User: An arginine sits among aromatic and small polar residues on the strands of this site, beside a helical patch. The target is a DUF4286 domain-containing protein from Cytophagales, and the binder is a nanobody.

Target: MILYNITMNVDLRIEREFLRWMKDVHVPDVMNTGLPINNNVLKLLTEIDNGGATYTFQYWFQTMEDFLTYQSRYQSALQQQVADRYTNRYTSFRTLLEEV

Starting nanobody: QVQLVESGGGMVQPGGSLRLSCAASGFPLSEYWMSWVRRAPGKGPEWVSTIYGEEGKTYYADSVKGRFTISRDNAKNTLYLQMNSLKPEDTALYYCARLIDVGYWGDGKTYWGQGTQVTVSS

How do they meet?

Reply: Every structure and binding effect described here is a computed prediction, not a measurement. Numbering is sequential along each chain, with no antibody scheme. The nanobody's framework and CDR2 rest on the target's helix around Leu68 and Ser72, while CDR3 pairs its backbone with target Ser92 and Arg94. Each step is compared with the template, the best design so far.

User: What does Ile100→Gly + Asp107→Asn do in CDR3?

Reply: It ranks worse, so the start remains the template. Glycine gives up isoleucine's packing against target Phe67 and Gln71, a plausible cost. Asn107 keeps the backbone hydrogen bond to target Gln79.

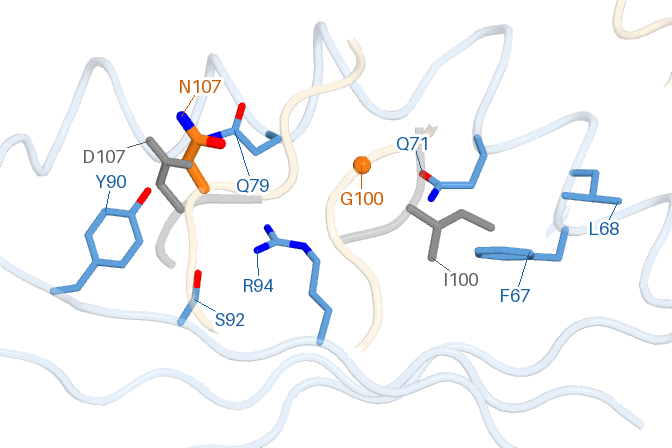
Ile100→Gly + Asp107→Asn, with old side chains gray, new ones orange, and target residues including Phe67, Gln71 and Gln79 blue. In every panel, a dashed line is a polar contact in that particular model; the discussion ignores those that don't recur across predictions.

User: And Val102→Phe + Asp107→Asn?

Reply: This is computed to be favorable, and both swaps enter the template. Valine touches target Arg94 and Thr95, whereas the larger ring also reaches Tyr4, Phe67 and Leu96. Covering that largely hydrophobic patch probably helps, though neither swap is tested alone.

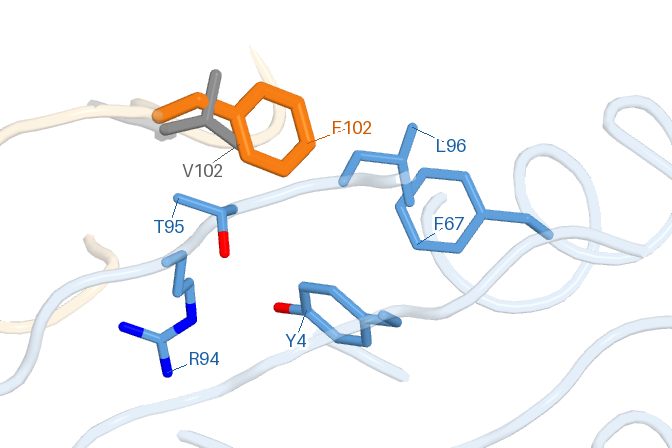
Val102→Phe beside target Tyr4, Phe67, Arg94, Thr95 and Leu96.

User: What about Leu99→Thr + Ile100→Gln?

Reply: It ranks far worse. Both polar replacements still meet target Gln71, threonine with a hydrogen bond, but their contacts with target Ser72, Tyr4 and Arg94 disappear. The new bond apparently cannot repay the lost packing.

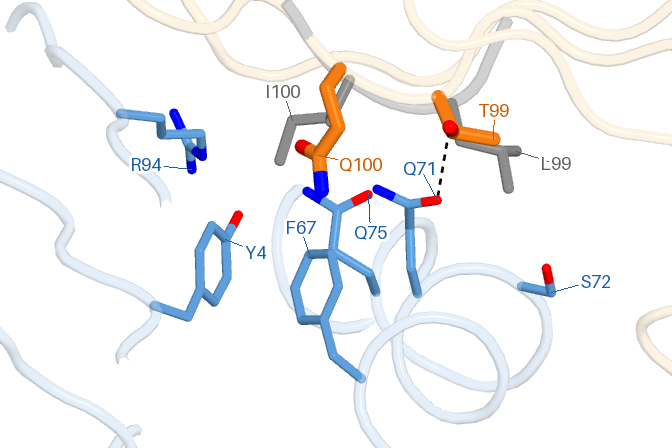
Leu99→Thr + Ile100→Gln near target Tyr4, Gln71, Ser72 and Arg94.

User: How does Trp33→Phe + Tyr104→Arg fare?

Reply: It is superior by the score and becomes the template. In CDR1, the smaller ring keeps target Met64 and Leu96 but leaves Leu68. Binder position 104 only grazes the target strand either way, so the contacts do not explain the gain.

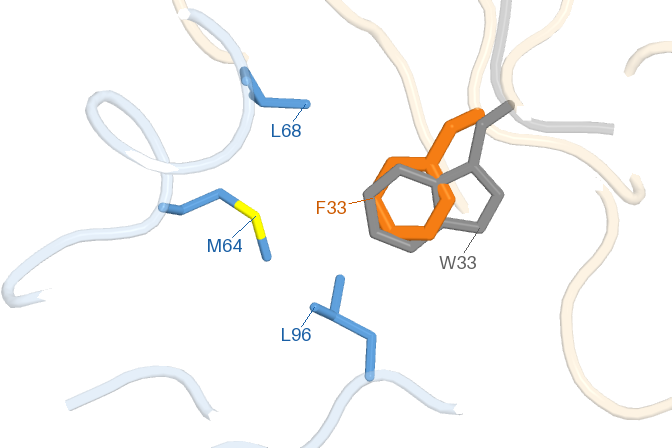
Trp33→Phe with target Met64, Leu68 and Leu96.

User: What follows from Phe102→Tyr + Trp105→Pro?

Reply: The rank is about the same, and the template stays. Tyrosine adds a hydrogen bond to target Gln71. Tryptophan spans target Thr7, Asn9, Ile48 and Thr91 through Phe93, of which proline retains only Phe93. New hydrogen bonds from binder Gly108 and Thr110 to the helix may help offset that loss.

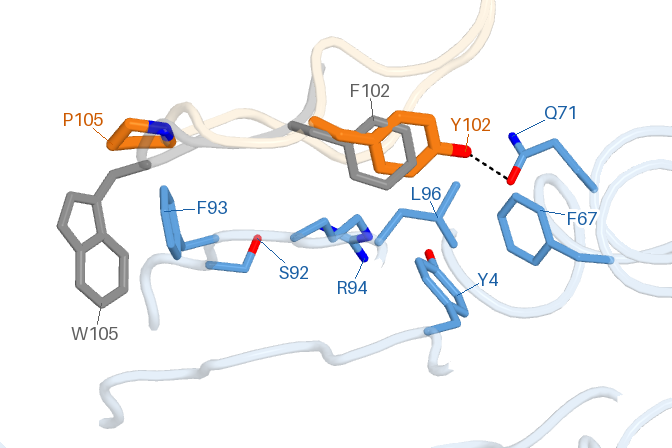
Phe102→Tyr + Trp105→Pro among target Tyr4, Gln71, Phe93 and Arg94.

User: And Gly103→Phe + Arg104→Tyr?

Reply: The pair is computed to be unfavorable. Phe103 leans on target Phe93 but loses glycine's backbone pairing with Arg94, while binder position 104 remains peripheral. A side chain at 103 may keep the two backbones apart.

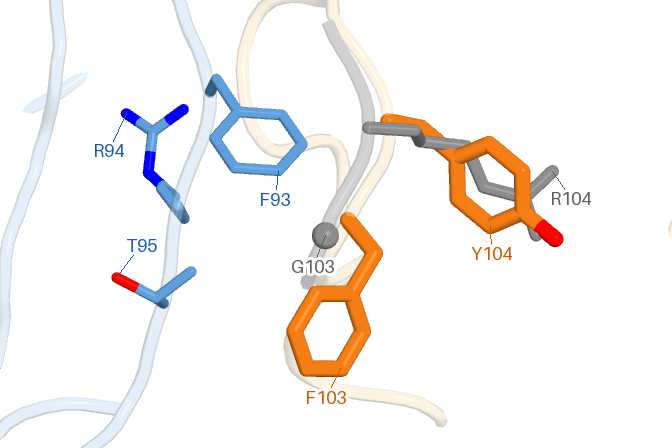
Gly103→Phe + Arg104→Tyr alongside target Phe93, Arg94 and Thr95.

User: What happens with Ile100→Ala + Gly108→Lys?

Reply: It is roughly level by the score and is not kept. Alanine loses isoleucine's contacts with target Tyr4, Gln71 and Arg94. In possible compensation, Lys108 makes a backbone hydrogen bond with target Gln79, and binder Asn107 bonds to the target backbone at Tyr90 and Ser92.

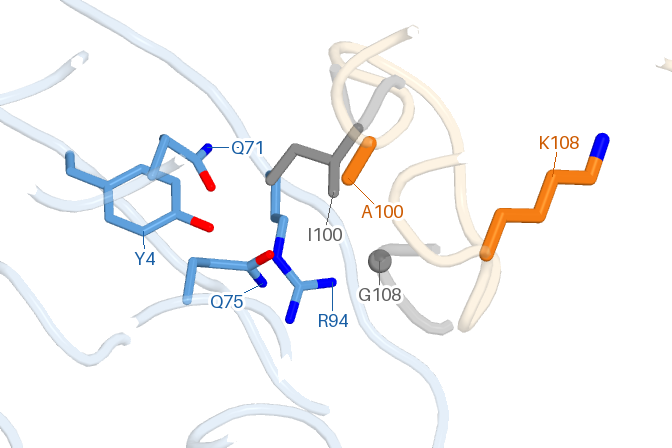
Ile100→Ala + Gly108→Lys near target Tyr4, Gln71, Gln75 and Arg94.

User: How about Tyr59→Glu + Gly103→Tyr?

Reply: This step is inferior by the score. In CDR2, glutamate still lies against target Met64 and Leu68, although a charge generally suits such nonpolar neighbors poorly. Tyr103 loses the backbone bond to target Arg94. Either swap could be responsible.

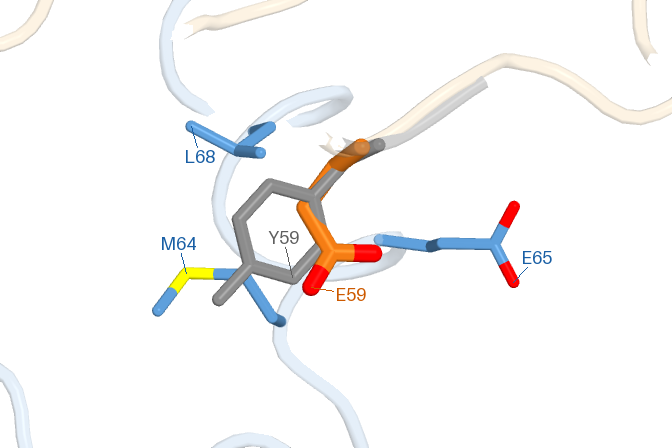
Tyr59→Glu beside target Met64, Glu65 and Leu68.

User: What does Asp101→Leu + Trp105→Asn give?

Reply: It is computed to be strongly unfavorable. Leucine gains contact with target Phe67 and Leu96, but tryptophan's broad footprint shrinks to a brush with target Ser92. Binder Ile100 also leaves target Tyr4 and Arg94. Since the proline variant holds its rank, losing tryptophan may be only part of the cause.

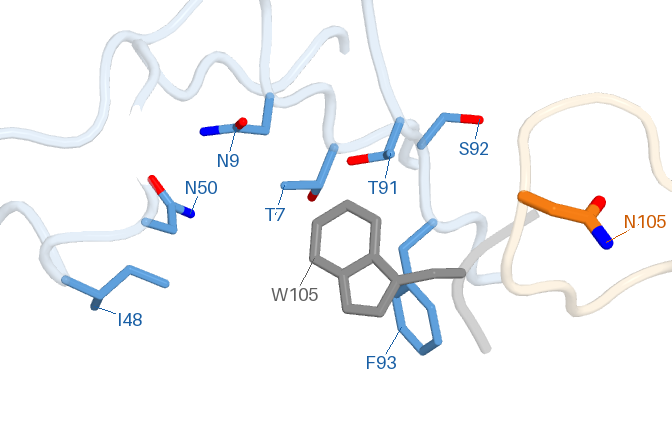
Trp105→Asn with target Thr7, Asn9, Ile48, Ser92 and Phe93.

User: And Gly103→Val + Gly106→Leu?

Reply: It ranks far worse. The glycines pair with the backbone of target Arg94 and Ser92, and neither replacement holds any lasting contact. Binder Trp105 also slips off target Asn9 and Ile48. The added bulk probably stops the loop from lying along the strand.

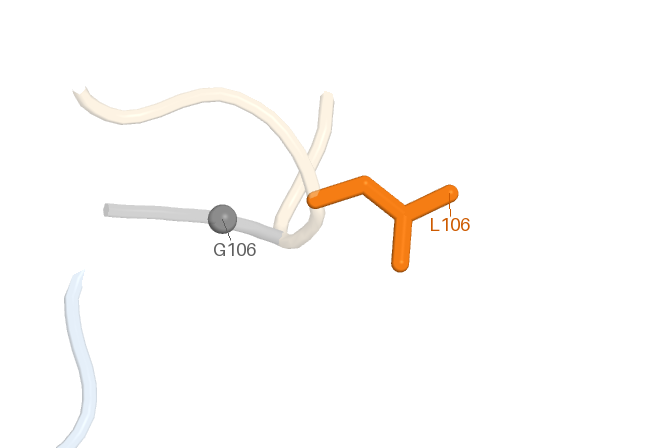
Gly106→Leu, with the old binder overlaid on the new pose and no target residue near enough to draw.

User: What about Phe102→Ser + Gly108→Asp?

Reply: It is computed to be about neutral, leaving the template unchanged. Serine abandons the ring's patch, and binder Gly103 loses its backbone pairing. Asp108, however, hydrogen-bonds to target Gln79 and rests against Arg94, where its negative charge may help balance those losses.

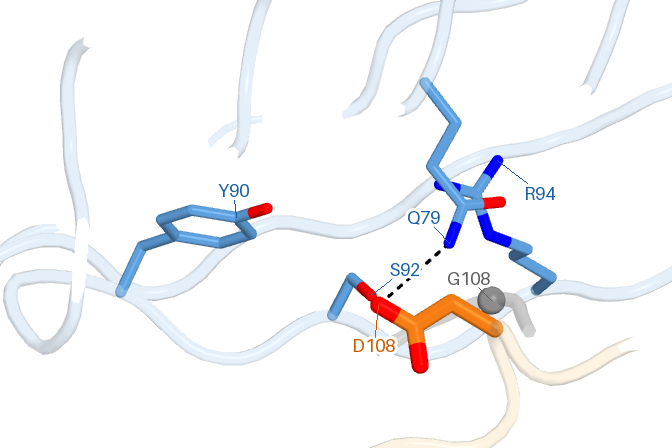
Gly108→Asp near target Gln79, Tyr90, Ser92 and Arg94.

User: How does Phe33→Pro + Arg104→Leu compare?

Reply: It is far inferior by the score. Proline loses the ring's hold on target Met64 and Leu96, and leucine skims the strand just as arginine does. Uncovering those hydrophobic residues, or reshaping CDR1, could explain the drop, though the swaps are not separated.

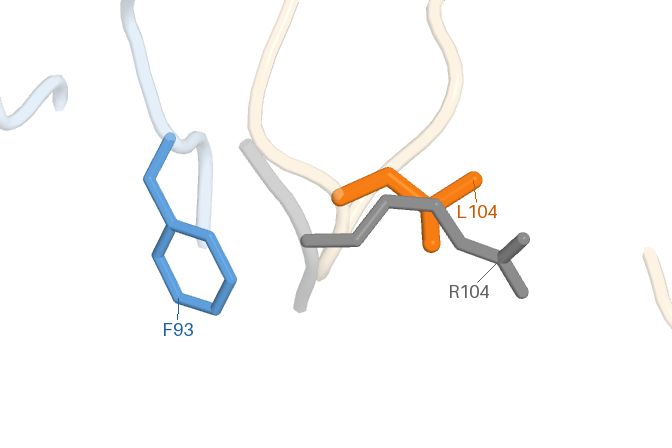
Arg104→Leu beside target Phe93.

User: And Ile100→Lys + Phe102→Tyr?

Reply: It ranks worse. Lysine hydrogen-bonds to target Gln79 and tyrosine to Gln71, but lysine's positive charge ends up near target Arg94. Repulsion may contribute, along with hydrogen bonds lost at binder Gly106 and Asn107.

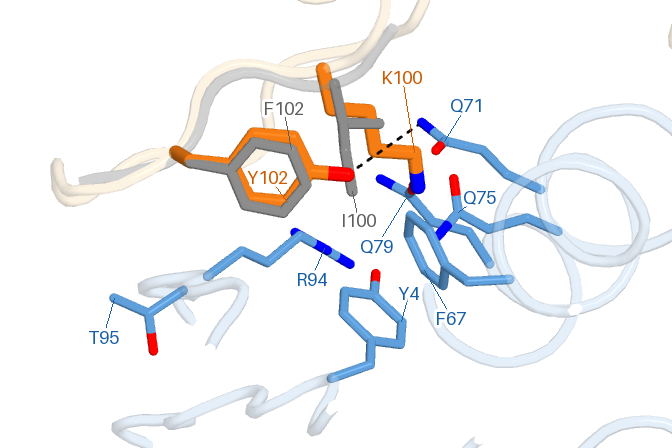
Ile100→Lys + Phe102→Tyr among target Tyr4, Gln71, Gln79 and Arg94.

User: What does Ile100→Pro + Arg104→His do?

Reply: It ranks better, and both swaps join the template. Proline touches only target Arg94, and histidine stays at the margin. Elsewhere, binder Gly108 and Thr110 gain hydrogen bonds to target Gln75, and framework Trp112 gains one to target Ser76. Proline's rigidity may settle the loop against the helix, but its share is not isolated.

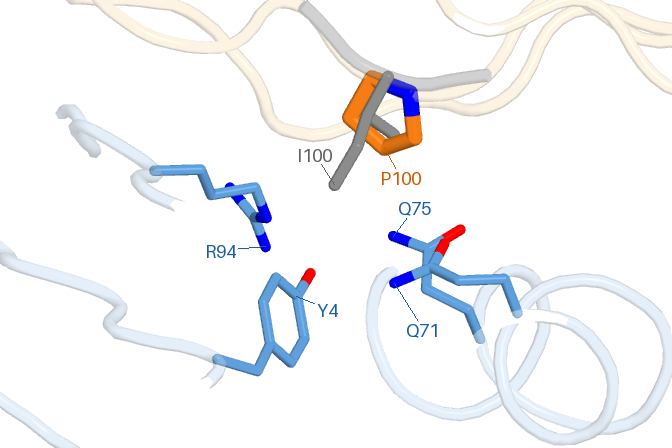
Ile100→Pro with target Tyr4, Gln71, Gln75 and Arg94.

User: How about Thr50→Gly + Phe102→Val?

Reply: The step is computed to be strongly unfavorable. Glycine removes a CDR2 contact with target Leu68. Valine hardly reaches target Arg94 and Leu96, and misses Tyr4 and Thr95. Thinning the packing on helix and strands together is the likely cost.

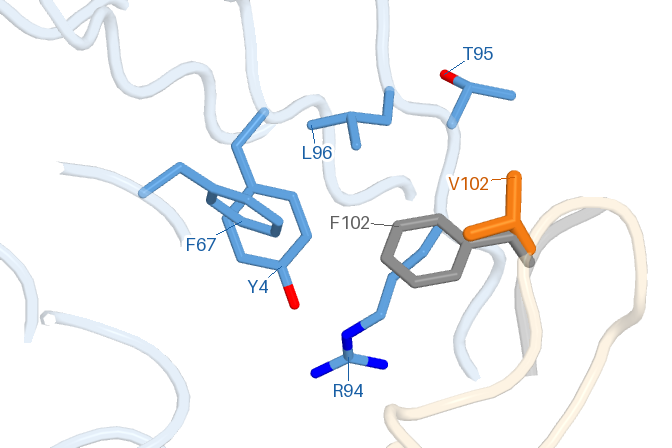
Phe102→Val beside target Tyr4, Phe67, Arg94, Thr95 and Leu96.

User: And Leu99→Phe + Phe102→Arg?

Reply: It is inferior by the score. Phe99 adds target Leu68 and Ser72 to leucine's contact with Gln71. Arg102, however, only brushes target Arg94, and binder Gly103 loses its backbone bond there. A positive side chain seems ill suited to a hydrophobic patch bordered by arginine.

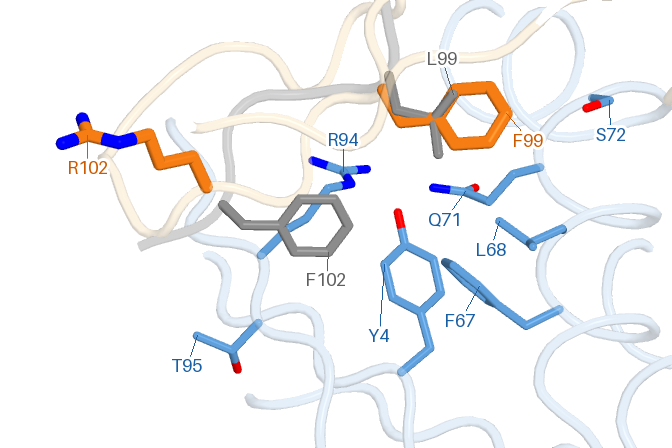
Leu99→Phe + Phe102→Arg near target Tyr4, Leu68, Gln71, Ser72 and Arg94.

User: Which design ranks highest overall?

Reply: The template carrying Trp33→Phe + Ile100→Pro + Val102→Phe + Tyr104→His + Asp107→Asn relative to the start. It ranks far better than the start, and its interface is predicted with confidence.

Final nanobody: QVQLVESGGGMVQPGGSLRLSCAASGFPLSEYFMSWVRRAPGKGPEWVSTIYGEEGKTYYADSVKGRFTISRDNAKNTLYLQMNSLKPEDTALYYCARLPDFGHWGNGKTYWGQGTQVTVSS

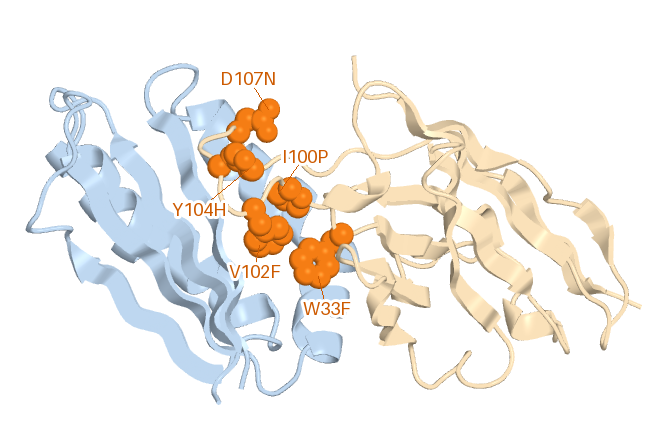
The whole final complex, with the target pale blue, the binder pale orange and side chains that differ from the start as orange spheres.

User: What does this target want from a binder?

Reply: The predictions favor a CDR3 that lies along the target strand, with binder Gly103 and Gly106 pairing to target Arg94 and Ser92. They favor aromatic cover around it: binder Phe102 over target Tyr4 and Arg94 through Leu96, binder Phe33 on Leu96, and binder Trp105 around target Phe93. Because swaps come in pairs, these preferences are inferences, and the rings at 102 and 105 can each go without a drop when other contacts form.

On the helix, the favored design packs binder Val37, Trp47, Thr50, Tyr59 and Leu99 against the stretch from target Met64 to Ser72. Binder Asn107, Gly108, Thr110 and Trp112 supply hydrogen bonds to target Gln75, Ser76 and Gln79. Proline suits binder position 100 in this setting, while 104 makes little direct contact.

The predictions disfavor bulk at binder positions 103 and 106, positive charge at 100 or 102 near target Arg94, and removing packing without enough new contact to replace it.